The target is a MarR family transcriptional regulator: MNKPIGYWIKRLDAALEAQLDATLSRIKLTRRQWHALGALSEGAMLPDQLEDILQPLWGGDTKLRERELAALVGRGLITMIDHRLALSEHGRDTYHQAQRLVEDAREDLSMGIGIDEYAMALSVLERMSLNAERLTR

The starting binder is an antibody Fv: VH: QVQLVQSGAEVKKPGASVKVSCKASGYIFSDYDLSWVRQAPGQGLEWMGWIFSALSITNYAQKLQGRVTMTTDTSTSTAYMELRSLRSDDTAVYYCARLVTGNEPHLDLWGRGTLVTVSS VL: DIQMTQSPSSVSASVGDRVTITCRASQGISKFLAWYQQKPGKAPKLLIYAADKLQSGVPSRFSGSGSGTDFTLTISSLQPEDFATYYCQQNYSERYTFGGGTKVEIK

Structure prediction before any mutation:
């Protein structure tokens, strides 16, 4: 009956990732696209600055980079304003819509779980994470 | 003043390739993008693709995937469209057009067109 | 890809007439639609973008309206220089598409 905590952590992590992907797909976004919009949501930037921020997301896969960014540009979500890359108004609206959808889906995940139960779970996971990090260094 | 100047007409045989140039002047090339549109004789406009120069990314019409390449050279303010493995039904006038991206995308400035004729 | 259907395919009209051209998208495209005018042997020219915004230098007799799937271009009082073919284009998706065109001819 009782699995170790690592089993539940891996199972929950996979389910959360799948839920995020499913949620974002309802508005035709991938997880990487959402992260790219998030970077620009904090302000317009030079093309080189955006490339530096996004490089880790692609892992050097130039075909993936081209596909993900082309979808954002083609949908009019990112553009050039005064020599800087920026979210368009539509891009900002899409990012906010994505945030709302993700937040709503998160509420579904906590159905039947009390606020105190959730807070305790967070505390336990945080404390165990710190203990584990200390043991490795 | 503000203009897109395209290369001259071309006659090609089936199976060949064509590369059409589009030189921009009178505006900051890197602030805008480009799209290519073609029109067969007596037919409507057909979108071919666009290139977003700032990030060097492209998007092509589905039927042209694998046959078309769009590039830019910012040092010369010139865009290029190459179409490979030409067929007779690729005979058309090829236009380059300046693409304004963002909330309200549109093609606000057009070249005069380049006739490409594909015949045996 | 999003299909754009223009109607009518042609219209015969007289100078001074009110001409309305319609464009229907195969799915909702919000206001991401542009209208272009093309005269024989010439490149297309932008008239309207974002469904209803008039491009600089375009006469005010041209107007656009619509949102979602149904859009119209209206010429309030047709002039001799307005005899041309008109195209709509969606730019909502990453792959833009044109309507089939509407030819406005002299009656």
């Amino acid at each position: 009956m009782n699995k170790p905590i690592g089993y539940w952590i891996k199972r929950l992590d996979a389910a959360l990732e799948a839920q995020l992907d499913a949620t974002l797909s309802r508005i035709k976004l991938t997880r990487r696209q959402w992260h790219a919009l998030g970077a620009l949501s904090e302000g317009a930037m030079l093309p080189d600055q955006l490339e530096d921020i996004l490089q880790p997301l692609w892992g050097g896969d130039t075909k993936l980079r081209e596909r993900e960014l082309a979808a954002l540009v083609g949908r009019g979500l990112i553009t050039m304003i005064d020599h800087r890359l920026a979210l368009s108004e539509h891009g900002r609206d899409t990012y906010h819509q994505a945030q709302r959808l993700v937040e709503d889906a998160r509420e579904d995940l906590s159905m039947g779980i009390g606020i105190d139960e959730y807070a305790m779970a967070l505390s336990v996971l945080e404390r165990m994470s710190l203990n584990a990090e200390r043991l490795t260094r | 003043q503000v203009q897109l100047v395209q290369s001259g007409a071309e006659v090609k045989k089936p199976g060949a390739s064509v590369k059409v140039s589009c030189k921009a002047s009178g505006y900051i090339f890197s602030d805008y993008d480009l799209s290519w549109v073609r029109q067969a004789p007596g037919q409507g406009l057909e979108w071919m693709g666009w290139i977003f120069s700032a990030l060097s990314i492209t998007n092509y019409a589905q039927k042209l995937q694998g046959r078309v390449t769009m590039t830019t050279d910012t040092s010369t303010s010139t865009a290029y469209m190459e179409l490979r493995s030409l067929r007779s039904d690729d005979t058309a006038v090829y236009y380059c057009a300046r693409l304004v991206t963002g909330n309200e995308p549109h093609l606000d400035l057009w070249g005069r067109g380049t006739l490409v004729t594909v015949s045996s | 890809d999003i299909q754009m259907t223009q109607s009518p395919s042609s219209v015969s009209a007289s100078v001074g007439d009110r001409v309305t051209i319609t464009c229907r998208a195969s799915q909702g495209i919000s206001k991401f639609l542009a209208w272009y005018q093309q005269k024989p042997g010439k490149a297309p020219k932008l008239l309207i973008y974002a469904a209803d915004k008039l491009q600089s230098g375009v006469p005010s007799r041209f107007s656009g309206s619509g949102s979602g799937t149904d859009f119209t271009l209206t010429i309030s009082s047709l002039q001799p220089e307005d005899f041309a073919t008109y195209y709509c284009q969606q730019n909502y998706s990453e792959r833009y598409t044109f309507g089939g065109g509407t030819k406005v001819e002299i009656k």

Numbering is sequential along each chain. HC and LC mark heavy- and light-chain residues, and unprefixed residues belong to the target. All structures and binding effects here come from evaluating computer-generated models, not from measurement.

The site combines a helical face (R65 to R75), neighbouring strands (including T79, M80 and L85) and a polar edge (S88 to H90). CDR-H2 lays HC W50, F52, L55 and I57 across the largely nonpolar middle, around V73. On the flanks, HC D31 hydrogen-bonds to H83 and HC N103 to the polar edge.

## Candidate 1: HC L55M/LC Y96F

The HC L55M/LC Y96F variant shows poorer predicted binding than the parent sequence, meaning the best design so far. HC L55 rests against L85 and hydrogen-bonds through its backbone to R65, while LC Y96 in CDR-L3 grazes G74. The variant cannot be placed reliably, so neither the flexible methionine nor the missing hydroxyl can be singled out.

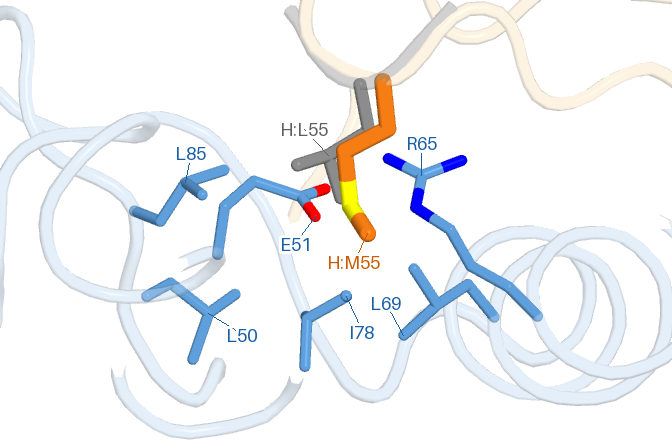
HC L55M overlaid on the parent pose near R65, L69 and L85, with the old side chain gray, the new one orange and target residues blue. Throughout, dashed lines are the polar contacts of just the one model drawn; the text counts only contacts that most of the models share.

## Candidate 2: HC F52T

Against the parent sequence, HC F52T lowers predicted affinity. The phenyl ring spans V73, T79, M80 and L85, bridging helix and strands. Threonine is probably too small to do the same, though there is no dependable pose to confirm that.

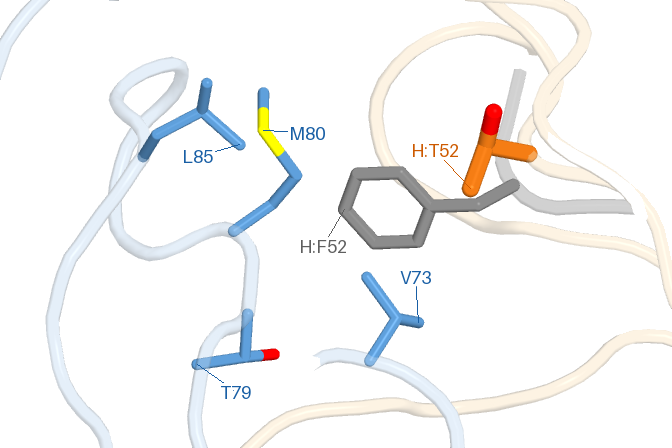
HC F52T overlaid on the parent pose beside V73, T79, M80 and L85.

## Candidate 3: HC I57V

The computed effect of HC I57V is a large improvement in target engagement. Isoleucine contacts E66, L69, A70 and V73; valine, one methyl group smaller, keeps E66 and L69. Shedding contacts hardly explains the gain, although the loop may sit more comfortably against the helix. The change is carried forward.

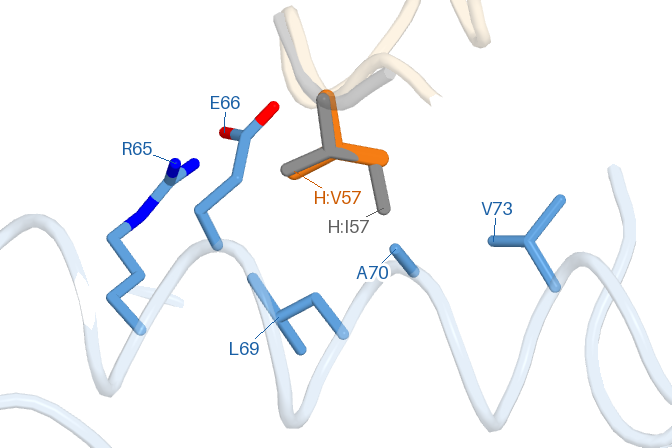
HC I57V facing E66, L69, A70 and V73.

## Candidate 4: HC D31E/D33L

Should the binder carry HC D31E/D33L in CDR-H1, its affinity is expected to rise. Where HC D31 bonds to H83, the longer glutamate lies against I81 and hydrogen-bonds to the backbone of D82 and H83. HC D33 has no stable partner, whereas leucine meets the nonpolar V73. Contacts of HC I28 with H83, HC F52 with T79 and HC L55 with E51 drop out. Either change could supply the benefit, and both join the parent sequence.

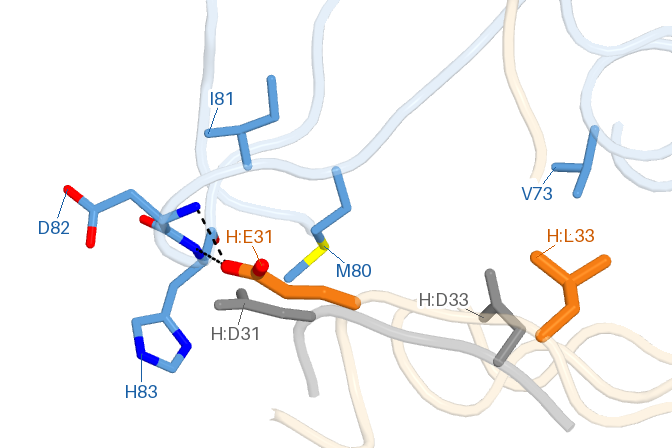
HC D31E/D33L with V73, I81, D82 and H83.

## Candidate 5: HC L55W

HC L55W renders the binder far less potent in predicted binding. Leucine touches P47 and L85 and makes the backbone bond to R65. Tryptophan loses that bond and spreads over E66, L69, A70, M80 and L85. Other contacts appear too, but HC W50 leaves V73, HC F52 leaves L85 and HC A54 leaves M80. The bulky indole seems to unseat its neighbours.

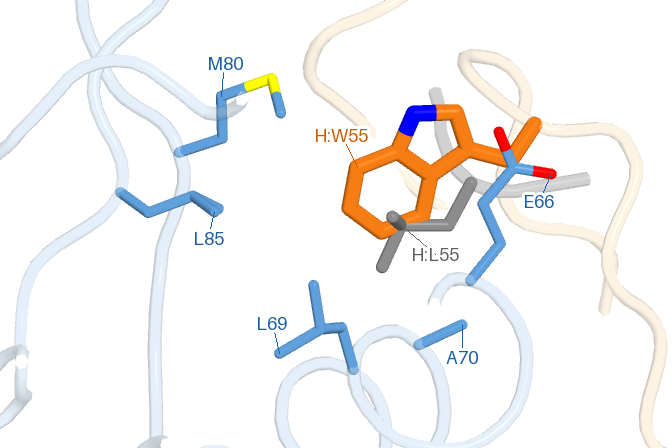
HC L55W near E66, L69, A70, M80 and L85, with the parent overlaid on the new pose.

## Candidate 6: LC Y96S

With LC Y96S in place, modelled binding is about the same as for the parent sequence, which is retained. Serine gives up the hydrogen bond that tyrosine now makes to the G74 backbone, while HC I28 regains H83. That bond appears dispensable.

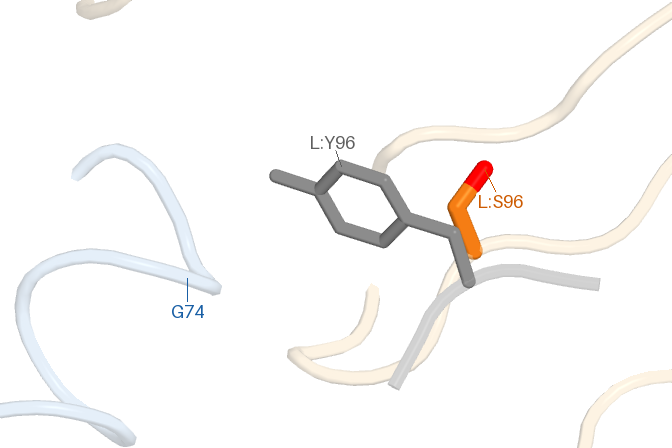
LC Y96S beside G74.

## Candidate 7: HC F52E/LC S93G

The HC F52E/LC S93G variant shows much poorer predicted binding. Glutamate keeps V73 but loses the ring's contacts with M80 and L85, and HC A54 also leaves M80. LC position 93 only brushes G74 either way. A charge on the hydrophobic patch is the likelier cause, though the pairing prevents a firm assignment.

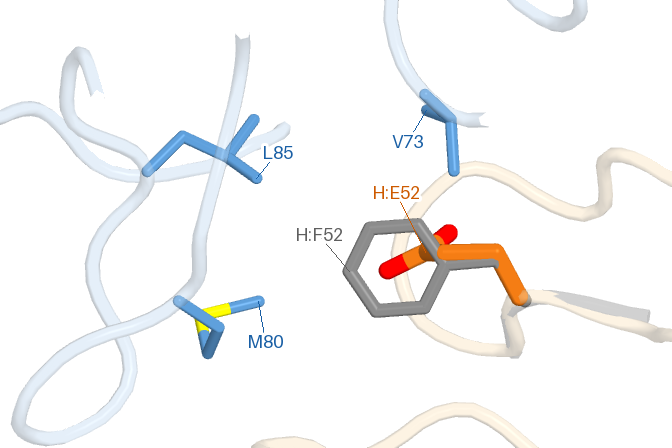
HC F52E with V73, M80 and L85.

## Candidate 8: HC L33T

Relative to the parent sequence, HC L33T keeps predicted affinity at baseline. Leucine sits against V73 and threonine scarcely reaches it, suggesting that this contact contributes little. Leucine stays.

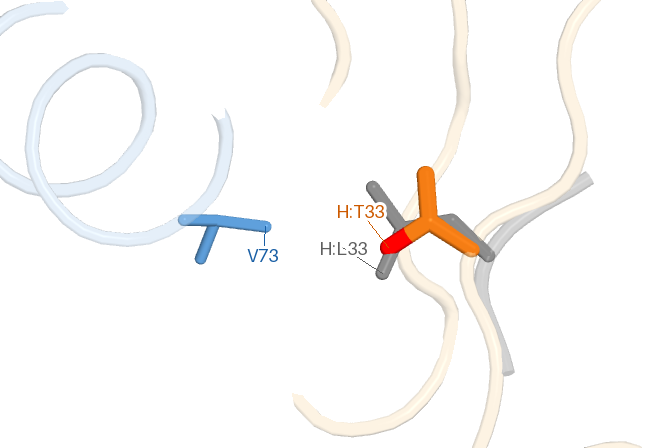
HC L33T next to V73.

## Candidate 9: HC L33Q/LC Y96W

The modelled effect of HC L33Q/LC Y96W is sharply reduced engagement. Glutamine trades V73 for a faint touch on M80, and tryptophan loses the G74 bond, although HC N103 gains packing against H90. Similar losses are tolerated in candidates 6 and 8, so glutamine's long polar side chain or tryptophan's bulk may be responsible.

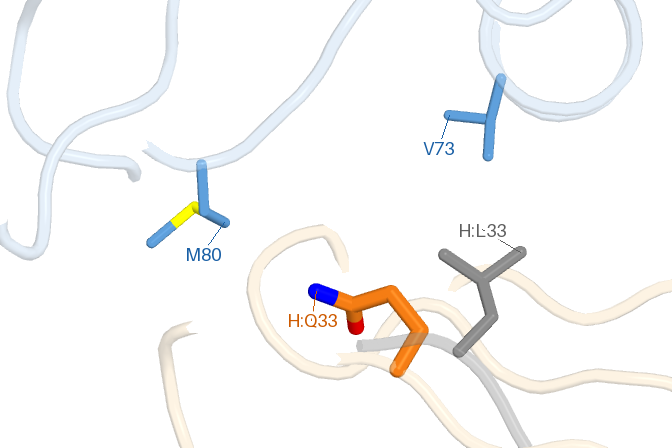
HC L33Q with V73 and M80.

## Candidate 10: HC L55D/V57T

If the binder carries HC L55D/V57T, its affinity is predicted to fall steeply. The original side chains cover P47 and L85, and L69 and A70, respectively. No trustworthy pose emerges for the variant, but burying a carboxylate and a hydroxyl on this nonpolar surface would plausibly be costly.

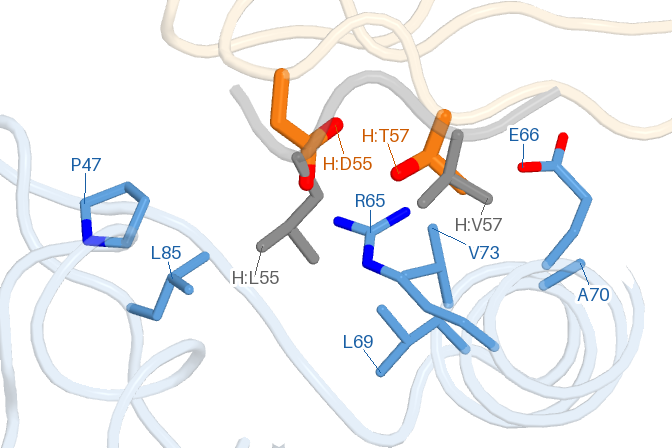
HC L55D/V57T overlaid on the parent pose near P47, L69, A70 and L85.

## Candidate 11: LC Y96M

LC Y96M makes predicted binding neither stronger nor weaker and is not adopted. Methionine loses the G74 bond and finds no lasting partner. HC N103 exchanges its E89 backbone bond for packing on H90, which LC F32 releases. Again the tyrosine looks optional.

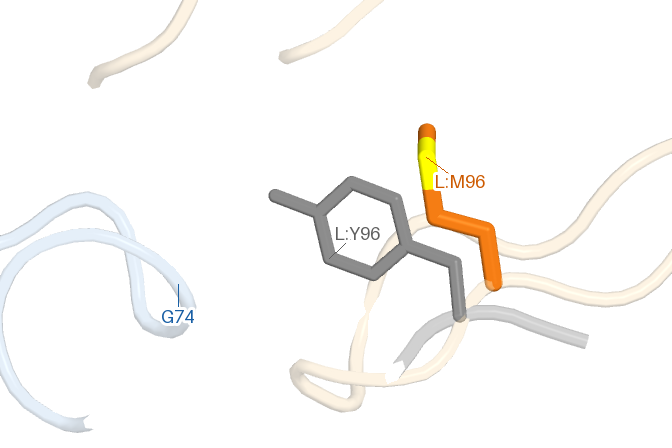
LC Y96M beside G74.

## Candidate 12: HC T101Q

With HC T101Q in CDR-H3, computed binding roughly matches the parent sequence. Both side chains hydrogen-bond to the V73 backbone, so the longer amide apparently does the same job. Threonine stays.

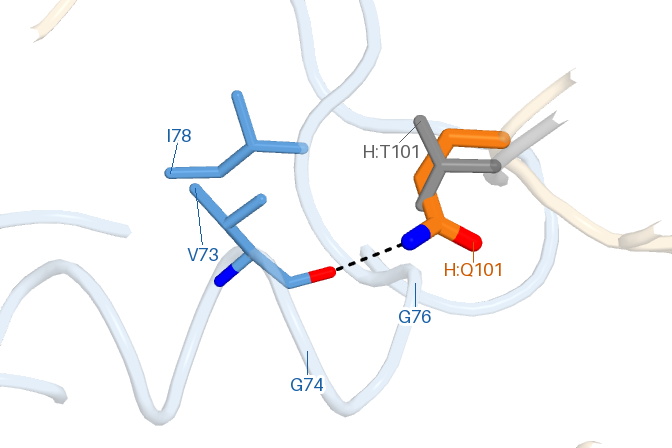
HC T101Q among V73, G74, G76 and I78.

## Candidate 13: HC G102N

The HC G102N variant shows better predicted binding. Glycine only skims G76, I78 and S88, whereas asparagine settles against T79, and the adjacent HC N103 gains packing on H90. The added side chain probably fills unused space between CDR-H3 and the strand. It enters the parent sequence.

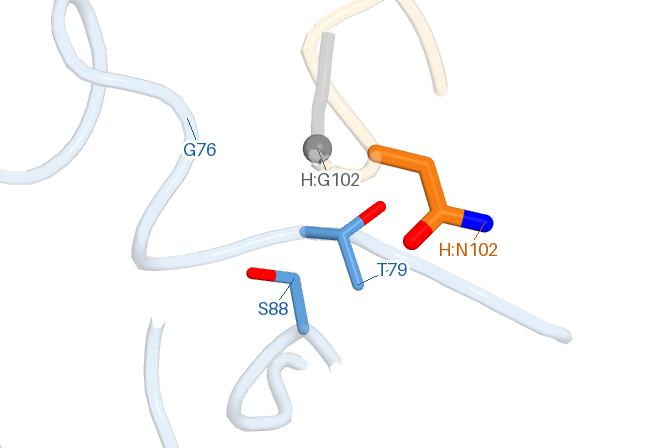
HC G102N with G76, T79 and S88.

## Candidate 14: HC N103R/LC F32Y

From this baseline, HC N103R/LC F32Y lowers predicted affinity. HC N103 hydrogen-bonds to S88 and the backbone of G76, E89 and H90; arginine merely grazes G76. In CDR-L1, tyrosine keeps the H90 packing and adds a hydrogen bond. Elsewhere, HC T101 gains G76 and LC E94 loses G74. Losing the asparagine network probably outweighs the additions.

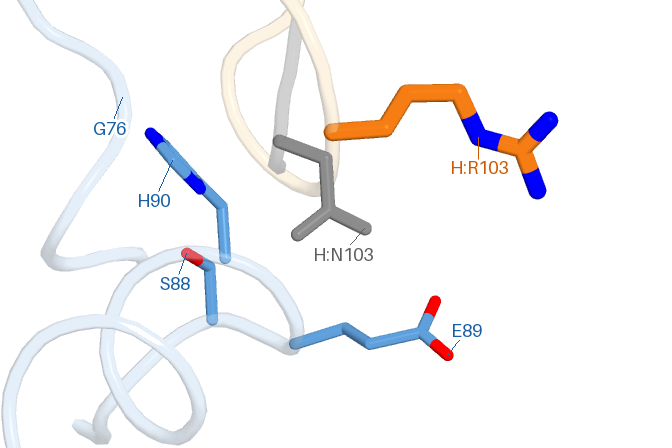
HC N103R with G76, S88, E89 and H90.

## Candidate 15: LC S93D

Computed engagement with LC S93D is comparable to that of the parent sequence, so serine stays. Both residues lie at the fringe of G74 and R75. Aspartate also approaches K28, apparently too loosely for the opposite charges to matter.

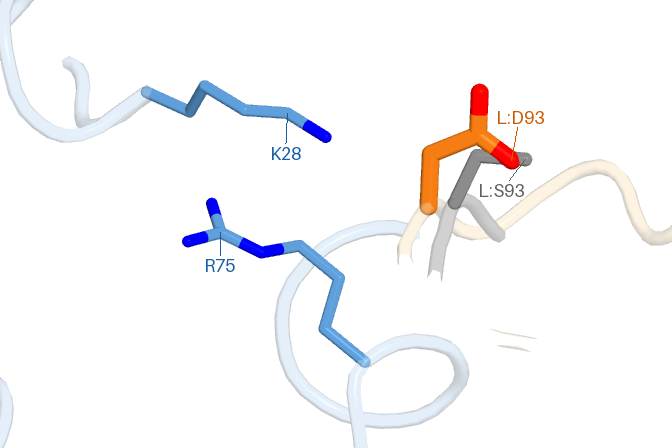
LC S93D near K28 and R75.

## Candidate 16: HC L33Y/V57L

Should the binder carry HC L33Y/V57L, its affinity is expected to drop heavily. Tyrosine keeps the V73 contact, while HC position 57 holds L69 but shifts from A70 to V73. HC N59 loses A70 and LC E94 loses G74, though LC Y92 gains a bond to K28. Two enlarged side chains may crowd V73, but their effects cannot be separated.

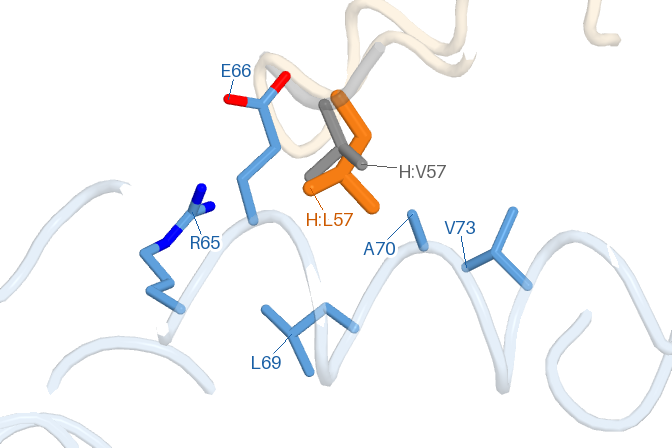
HC V57L facing L69, A70 and V73.

## Candidate 17: LC Y92E

LC Y92E leaves the binder about equally potent in predicted binding and is not kept. Both CDR-L3 side chains lie against K28, and glutamate adds a salt bridge. The cost of shedding water may cancel that attraction.

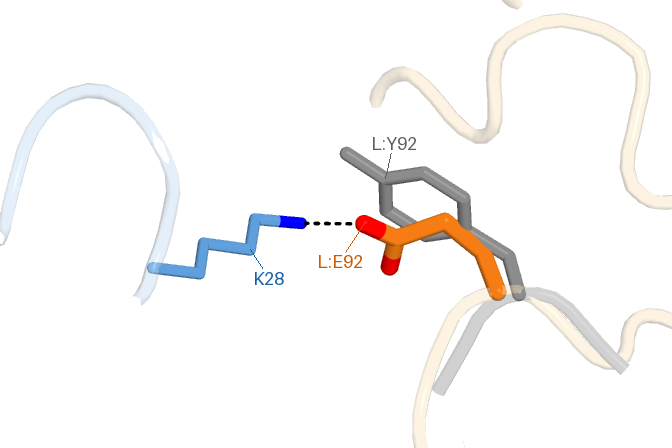
LC Y92E beside K28.

## What this target wants

The best design is candidate 13, carrying HC D31E/D33L/I57V/G102N, with a confidently modelled interface and far better predicted binding than the start: VH: QVQLVQSGAEVKKPGASVKVSCKASGYIFSEYLLSWVRQAPGQGLEWMGWIFSALSVTNYAQKLQGRVTMTTDTSTSTAYMELRSLRSDDTAVYYCARLVTNNEPHLDLWGRGTLVTVSS VL: DIQMTQSPSSVSASVGDRVTITCRASQGISKFLAWYQQKPGKAPKLLIYAADKLQSGVPSRFSGSGSGTDFTLTISSLQPEDFATYYCQQNYSERYTFGGGTKVEIK

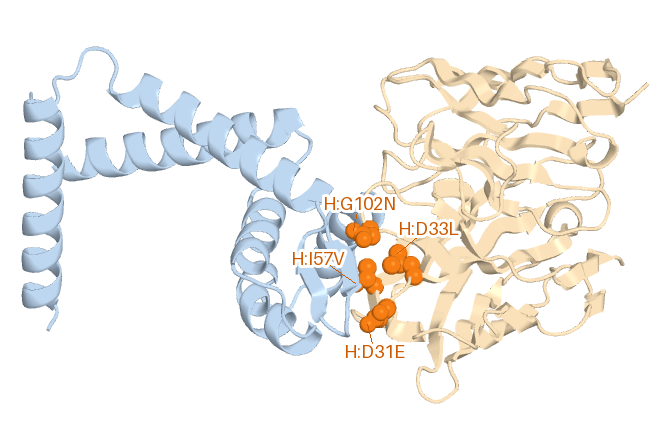
The final complex, with the target pale blue, the binder pale orange and side chains that differ from the start as orange spheres.

The predictions favor a closely fitted hydrophobic CDR-H2: an aromatic ring at HC 52 over V73, M80 and L85, leucine at HC 55, and compact valine at HC 57 against the helix. In CDR-H3 they favor asparagine at HC 102 against T79, and probably at HC 103 for its hydrogen bonds. HC E31 and L33 help as a pair, with threonine also acceptable at HC 33.

They argue against shrinking HC 52 or putting tryptophan at HC 55. Paired changes also caution against charge in that core and extra bulk around V73. LC positions 92, 93 and 96 tolerate the single changes tried, but none improves predicted binding, even with a new salt bridge.